A nanobody against an XRE-family transcriptional regulator

The target is a DNA-binding transcriptional regulator of the XRE family from Saccharopolyspora, possibly just one domain of it. The binder is a 120-residue nanobody. Every structure and outcome here is a model's computed estimate, and none is measured.

Target sequence: MYPSLPKLHWNLRMVAAQRGVWKSVTLQNMLAARGHRYSAGKMSALWNGKFQTIKPDDLAALCVTLNCEIGELLSFEPAQTVEPGTRLSLGTTTRETQELSE

Starting design: QVQLQESGGGLVQPGGSLRLSCAASGLTSSNNVMSWYRQAPGKERELVATTASLGGTPQYADSVKGRFTISRDNAKNTVSLQMNSLKPEDTAVYYCNLGDLDSPSDDPYWGQGTQVTVSS

Structure prediction before any mutation:
Amino acid sequence: MYPSLPKLHWNLRMVAAQRGVWKSVTLQNMLAARGHRYSAGKMSALWNGKFQTIKPDDLAALCVTLNCEIGELLSFEPAQTVEPGTRLSLGTTTRETQELSE
Amino acid sequence: QVQLQESGGGLVQPGGSLRLSCAASGLTSSNNVMSWYRQAPGKERELVATTASLGGTPQYADSVKGRFTISRDNAKNTVSLQMNSLKPEDTAVYYCNLGDLDSPSDDPYWGQGTQVTVSS
Repeated sequence: MYPSLPKLHWNLRMVAAQRGVWKSVTLQNMLAARGHRYSAGKMSALWNGKFQTIKPDDLAALCVTLNCEIGELLSFEPAQTVEPGTRLSLGTTTRETQELSE
Repeated sequence: QVQLQESGGGLVQPGGSLRLSCAASGLTSSNNVMSWYRQAPGKERELVATTASLGGTPQYADSVKGRFTISRDNAKNTVSLQMNSLKPEDTAVYYCNLGDLDSPSDDPYWGQGTQVTVSS
């Protein structure tokens, strides 16, 4: 019996939005103003969370530029068990049949 | 198509309380940031409080910390701002703002604003 793996969430767009930064190009310009130049491709990958690895220097640049903690950029979702066909009980695999209280 | 409906503004004495509410409709996803901004006459619009639907710690302007509390109801996509110990300096038009984090277009949505007046 194997539980699901824990998940990491990349929250850059959320953190940026909470600082009034709505667009990737705006963040790219803010980074460049602080000397952190990223290609359009890398900026897109960071903005959309389409990367397999991230450099510590990239994390630091984002935190300074957005005035945030690393723990705001990454959040951790504990493992959940998902069990098909059962109500709200979660297991290793789930086919949950929706049942609302009545 | 996204619409923001604000309510709860009004006139209140210094030291009083108000609760603002903003309901979002027309959303195609639940992954968003909802915020309150305010603009006093002759001043730039400033961020007051923010919260996110899928995590994130609420953020507050230093001028309101300890007095204002943002909360949200994810099922209804509604955000509220409880404003306590109100001061004349809090007088402003308060705007609800929504950023849809799953939208390809990241233009935020704005409400029409609700007036808060703190006066003796």

Residues are numbered sequentially along each chain, not by an antibody scheme. The starting design sits against the target helix carrying Arg13, Met14, Ala17 and Gln18. The binder's Val33, in CDR1, rests on the last three. In CDR2, Ala52 meets the target's Met14, while Thr50, Thr57 and Gln59 gather around its Gln18. In CDR3, Leu101 and Ser103 engage the target's Arg13, Pro108 lies against its Trp22, and Asp107 forms a salt bridge with its Lys23.

Each variant carries replacements in the binder and is compared with the parent sequence, meaning the best design up to that point.

Would the Asp106Trp variant be a stronger or a weaker candidate for binding the target?

Result: Weaker, the model predicts. Asp106, in CDR3, has no stable contact with the target, and with tryptophan there the model cannot place the binder reliably. A bulky ring may be hard to accommodate, but there are no trustworthy contacts to confirm that.

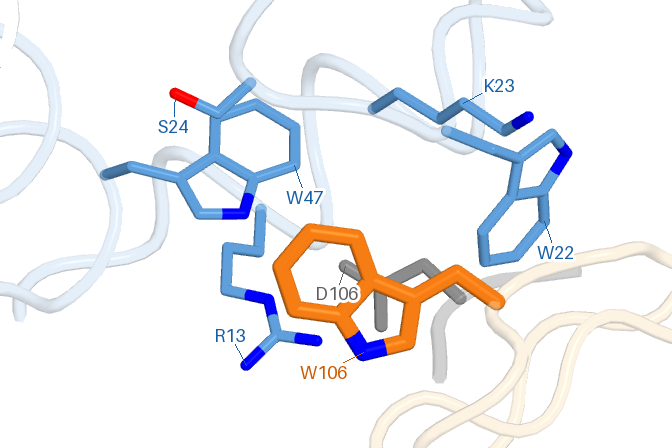
Asp106Trp near the target's Trp22, Lys23, Ser24 and Trp47, with the old side chain gray, the new one orange and target residues blue. Throughout, dashed lines are the polar contacts of just the one model drawn; only those that persist from model to model count as bonds in the text.

Does the Asp106Glu variant weaken or strengthen the association with the target?

Result: It is predicted to strengthen it. Glutamate keeps the charge and adds a methylene. Where aspartate had no lasting partner, it lies against the target's Lys23 and Trp47 and hydrogen-bonds to Trp47 and to both the backbone and side chain of Ser24. The extra reach probably suits these donors. The binder's Val33 and Tyr37 also pick up the target's Trp22. Glu106 joins the parent sequence.

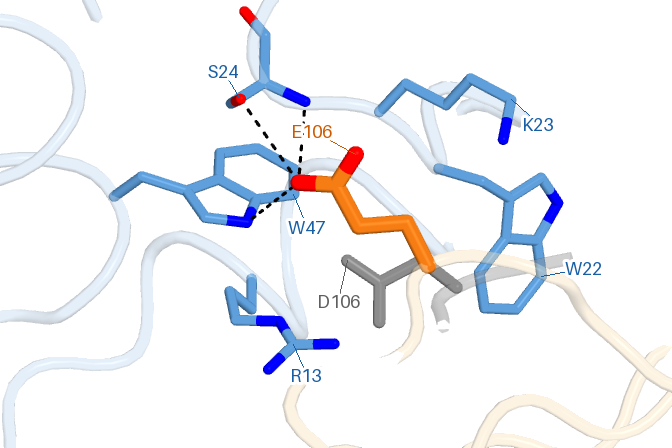
Asp106Glu with the target's Lys23, Ser24 and Trp47.

How would you rate Gly99Val: helps, hurts, or neutral?

Result: It helps predicted binding. Glycine at this CDR3 position only grazes the target's Trp22, whereas valine nestles against both Trp22 and Ala17, plausibly filling a nonpolar gap. The binder's framework residues Tyr37 and Trp110 now press on that tryptophan too, although Val33 leaves it and Ser105 loses a backbone hydrogen bond to the target's Arg13. Val99 is carried forward.

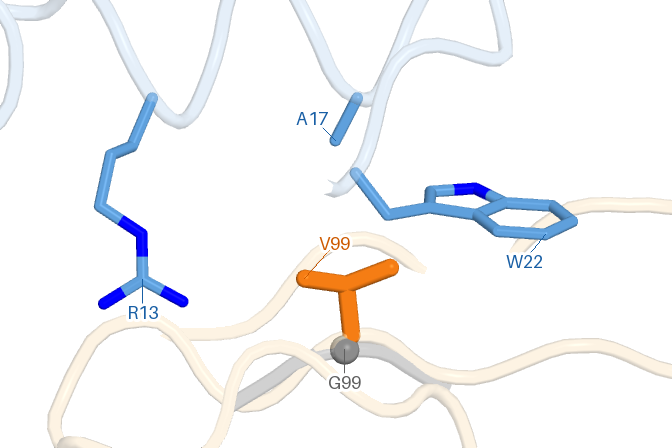
Gly99Val with the target's Arg13, Ala17 and Trp22.

Is Leu54Lys/Thr57Lys good or bad for binding?

Result: Good, according to the model. In CDR2, position 54 goes from no regular contact to brushing the target's Met14, and position 57 from brushing its Gln18 to a backbone hydrogen bond with it. The binder's Gln59 trades packing on Gln18 for a hydrogen bond to the target's Arg19. The loop may be seated better, but neither lysine can be credited separately. Both are kept.

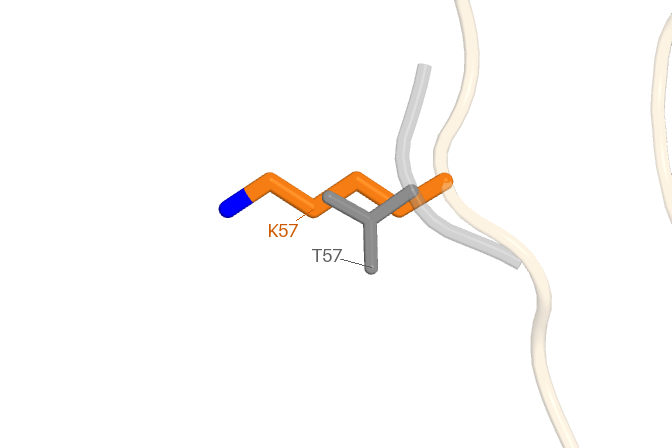
Thr57Lys, with no target residue close enough to be drawn.

How does the Lys57Thr/Glu106Asp variant bind compared with the parent sequence?

Result: Far more weakly, in the prediction. Threonine keeps the backbone hydrogen bond to the target's Gln18. Aspartate still reaches the target's Lys23, Trp47 and Ser24 backbone, but misses the Ser24 side chain. These modest changes hardly explain so large a drop, and this variant alone cannot divide the blame.

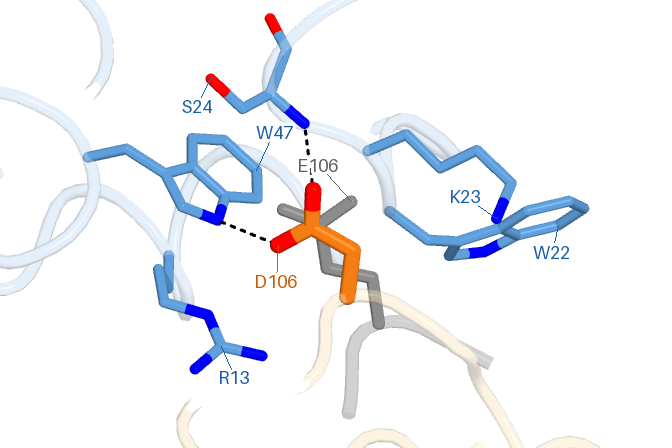
Glu106Asp with the target's Lys23, Ser24 and Trp47.

Would Ser30Thr/Asp107Glu make a stronger or a weaker candidate?

Result: Neither; it is computed to be about equivalent. Position 30, in CDR1, stays clear of the target with either side chain. Glu107 preserves the salt bridge to the target's Lys23, perhaps because a flexible lysine can meet an acid of either length. The parent sequence stays as it is.

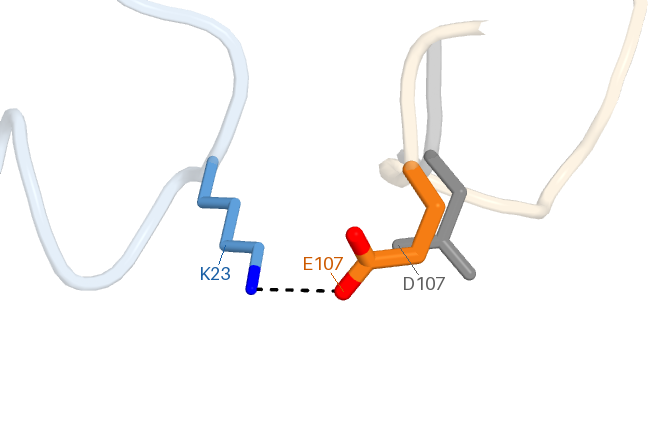
Asp107Glu with the target's Lys23.

Does Glu106Asp on its own weaken or strengthen the association?

Result: It weakens the modelled association. Again the shorter acid gives up the hydrogen bond to the target's Ser24 side chain, and added packing on its Trp47 apparently does not compensate. The drop is smaller than when Lys57Thr comes with it, which suggests that Lys57 contributes something beyond its backbone bond. Glu106 stays.

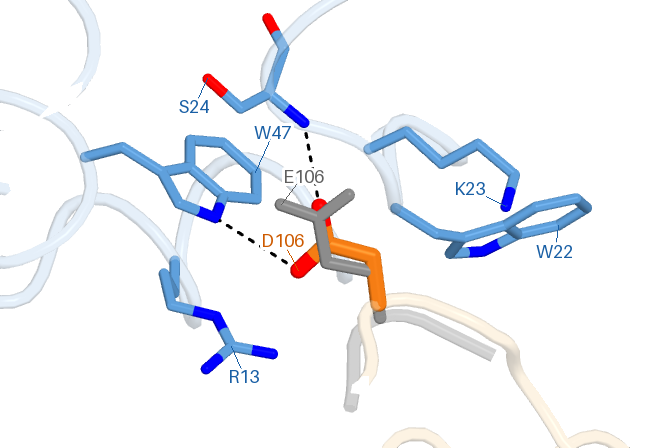
Glu106Asp alone, near the target's Lys23, Ser24 and Trp47.

Does Ser103Glu help, hurt, or count as neutral?

Result: It is neutral in the model. This CDR3 residue hydrogen-bonds to the target's Arg13 through the backbone, both before and after. An acid near an arginine might promise a salt bridge, but none appears, and the serine is retained.

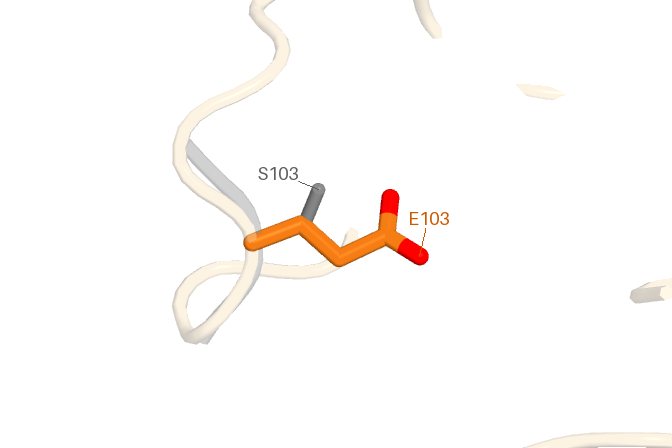
Ser103Glu, with no target residue near enough to be shown.

Good or bad for binding: Ala52Gly?

Result: Bad, and the predicted loss is large. The alanine methyl in CDR2 rests on the target's Met14; glycine loses this and merely skims its Gln18. The binder's Tyr37, Lys57 and Gln59 also lose their holds on the target's Trp22, Gln18 and Arg19, respectively, though Gln59 settles against Gln18. Removing the methyl probably both opens a gap and loosens the loop.

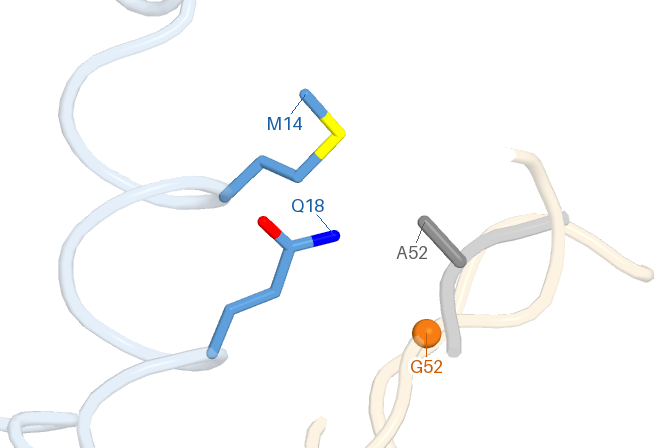
Ala52Gly with the target's Met14 and Gln18.

How does the Val33Leu variant bind relative to the parent sequence?

Result: It is expected to bind more weakly. Valine spans the target's Met14, Ala17 and Gln18, while the larger leucine loses Met14. The binder's Ala52 loses Met14 as well, and its Lys57 no longer bonds to Gln18. Some hydrogen bonds form elsewhere, but the longer side chain seems to push the binder out of a snug fit on the helix.

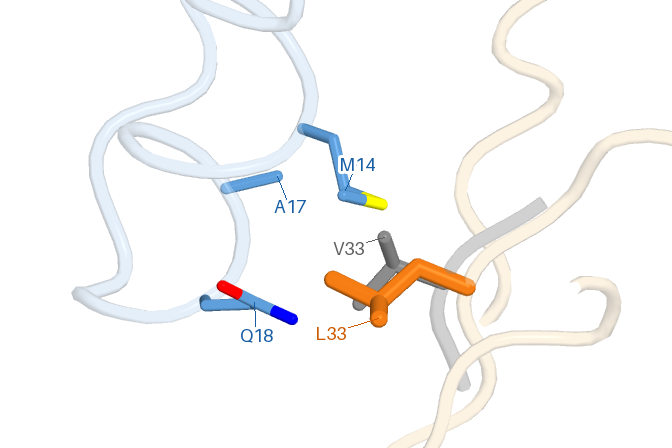
Val33Leu with the target's Met14, Ala17 and Gln18.

Would the Ser103Gln variant be a stronger or a weaker candidate?

Result: Neither; the prediction is about the same. The backbone hydrogen bond to the target's Arg13 persists, and the amide adds no contact. As with glutamate, the main chain seems to do the work, so Ser103 remains.

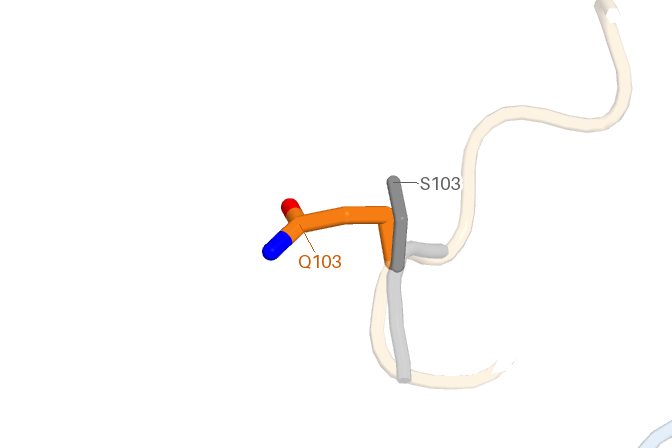
Ser103Gln, with no target residue within drawing range.

Does Thr50Leu/Ser103Ala weaken or strengthen the association?

Result: It greatly weakens the predicted association. In the parent sequence, Thr50 lies against the target's Gln18 and Ser103 bonds to its Arg13; the variant yields no dependable binding arrangement. Since position 103 tolerates other side chains, crowding by Leu50 is the likelier cause, but neither replacement is tested alone.

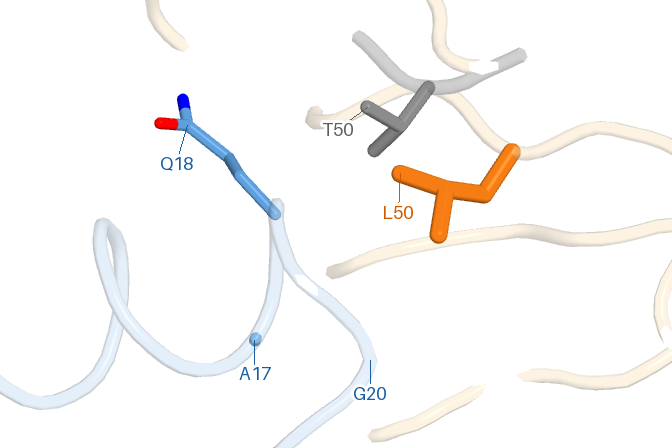
Thr50Leu near the target's Ala17, Gln18 and Gly20.

How would you rate Asp107Ser: helps, hurts, or neutral?

Result: It hurts badly in the model. Serine is short and uncharged, and the salt bridge to the target's Lys23 disappears with nothing in its place. The binder's Glu106 also slips from Lys23 and the Ser24 backbone, and its Ser103 from the target's Arg13. The charge pair appears to anchor this stretch of CDR3.

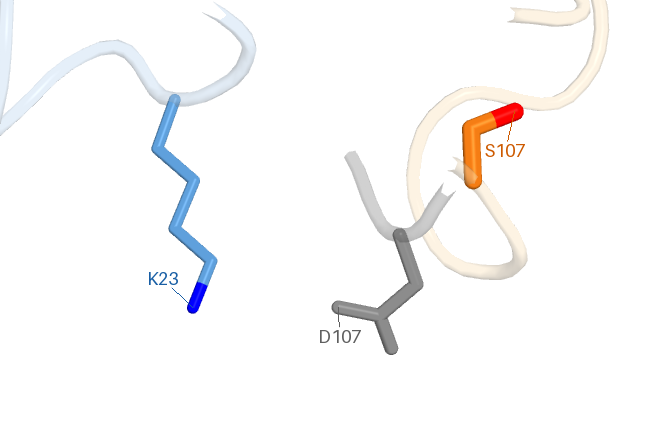
Asp107Ser with the target's Lys23.

Is Gln59Tyr good or bad for binding?

Result: Bad, by the model's estimate. The glutamine in CDR2 hydrogen-bonds to the target's Arg19, whereas tyrosine makes only glancing contact with its Gln18. The binder's Lys57 also loses its backbone bond to Gln18. A rigid ring may fit this polar edge less readily than a flexible amide.

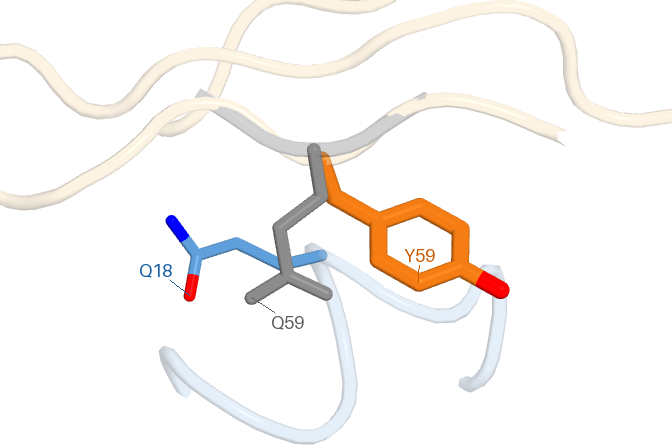
Gln59Tyr with the target's Gln18, the old binder laid onto the new pose.

How does the Gly56Ile variant bind compared with the parent sequence?

Result: More weakly, the model suggests. Glycine sits lightly by the target's Met14 and Gln18. Isoleucine packs properly against Met14, yet the binder's Gln59 loses its bond to the target's Arg19. A branched side chain may strain a CDR2 shape that glycine allows, so an added contact is not necessarily a gain.

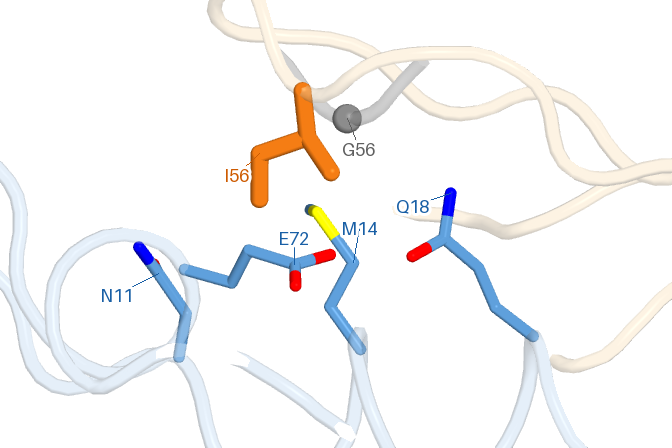
Gly56Ile with the target's Asn11, Met14, Gln18 and Glu72.

Would Thr51Tyr/Glu106Gln make a stronger or a weaker candidate?

Result: Weaker, as computed. Position 51, in CDR2, only skirts the target's Gln18 with either residue. Gln106 abandons the target's Lys23, Ser24 and Trp47 and lies against its Arg13 instead, while the binder's Tyr37, Leu47 and Lys57 lose contacts. Losing the negative charge could explain the shift, but the tyrosine may share responsibility.

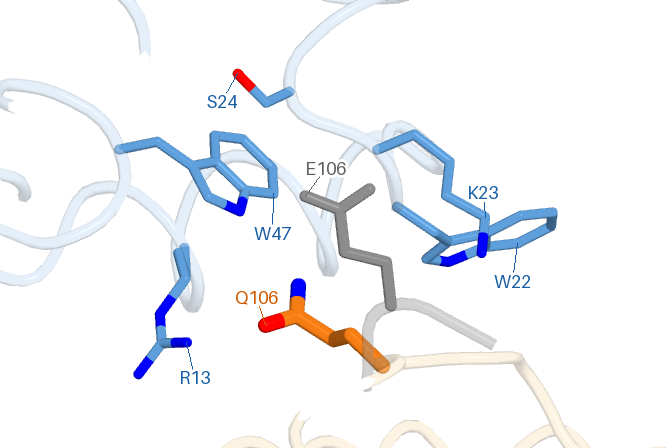
Glu106Gln with the target's Arg13, Lys23, Ser24 and Trp47.

Does Gly55Arg/Pro58Ile weaken or strengthen the association?

Result: It strengthens it in the prediction. Gly55, in CDR2, hardly reaches the target's Met14, but arginine extends to lie against its His9 and hydrogen-bond to its Asn11. Position 58 makes no consistent contact either way. The binder's Thr50 gains a hydrogen bond to the target's Gln18, while its Leu47 and Gln59 release the target's Arg19. Arginine's reach is an appealing explanation, though replacing proline may also reshape the loop. Both replacements are kept.

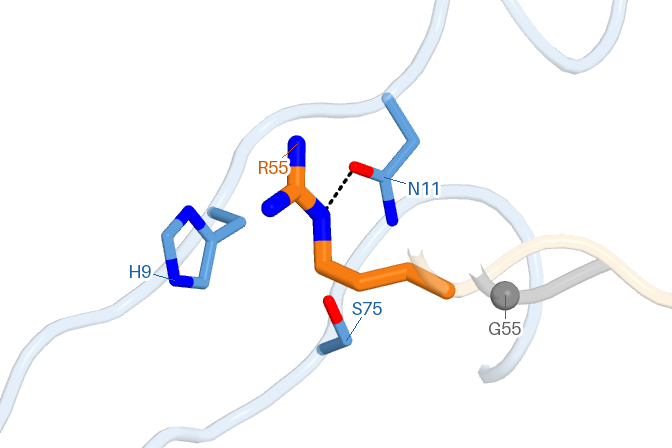
Gly55Arg with the target's His9, Asn11 and Ser75.

This variant is the best overall, carrying Leu54Lys/Gly55Arg/Thr57Lys/Pro58Ile/Gly99Val/Asp106Glu. It is predicted to bind far better than the starting design, with a confidently modelled interface.

Final design: QVQLQESGGGLVQPGGSLRLSCAASGLTSSNNVMSWYRQAPGKERELVATTASKRGKIQYADSVKGRFTISRDNAKNTVSLQMNSLKPEDTAVYYCNLVDLDSPSEDPYWGQGTQVTVSS

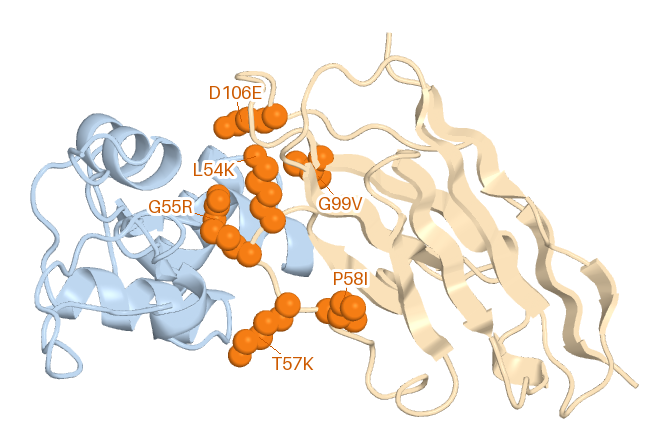
The whole final complex, target pale blue and binder pale orange, with side chains that differ from the start as orange spheres.

So what does this target want from a binder? Against its Met14, Ala17, Gln18 and Trp22, the predictions favor compact side chains: Val33, Ala52 and Val99, with Thr50 bonding to Gln18, and Tyr37, Pro108 and Trp110 around the tryptophan. In CDR3 they favor neighboring acids, glutamate specifically at 106 for the target's Ser24 and Trp47, and either acid at 107 for its Lys23. The target's Arg13 is held by the binder's Leu101 and by backbone bonds, so position 103 accepts various polar residues. In CDR2 they favor long basic side chains, Arg55 toward the target's His9 and Asn11 and Lys57 beside its Glu72, though each arrives with a second replacement.

The predictions argue against removing the charge at binder position 107, shortening the acid at 106 or putting tryptophan there, stripping the methyl from 52, and adding bulk at 33, 56, 59 and probably 50.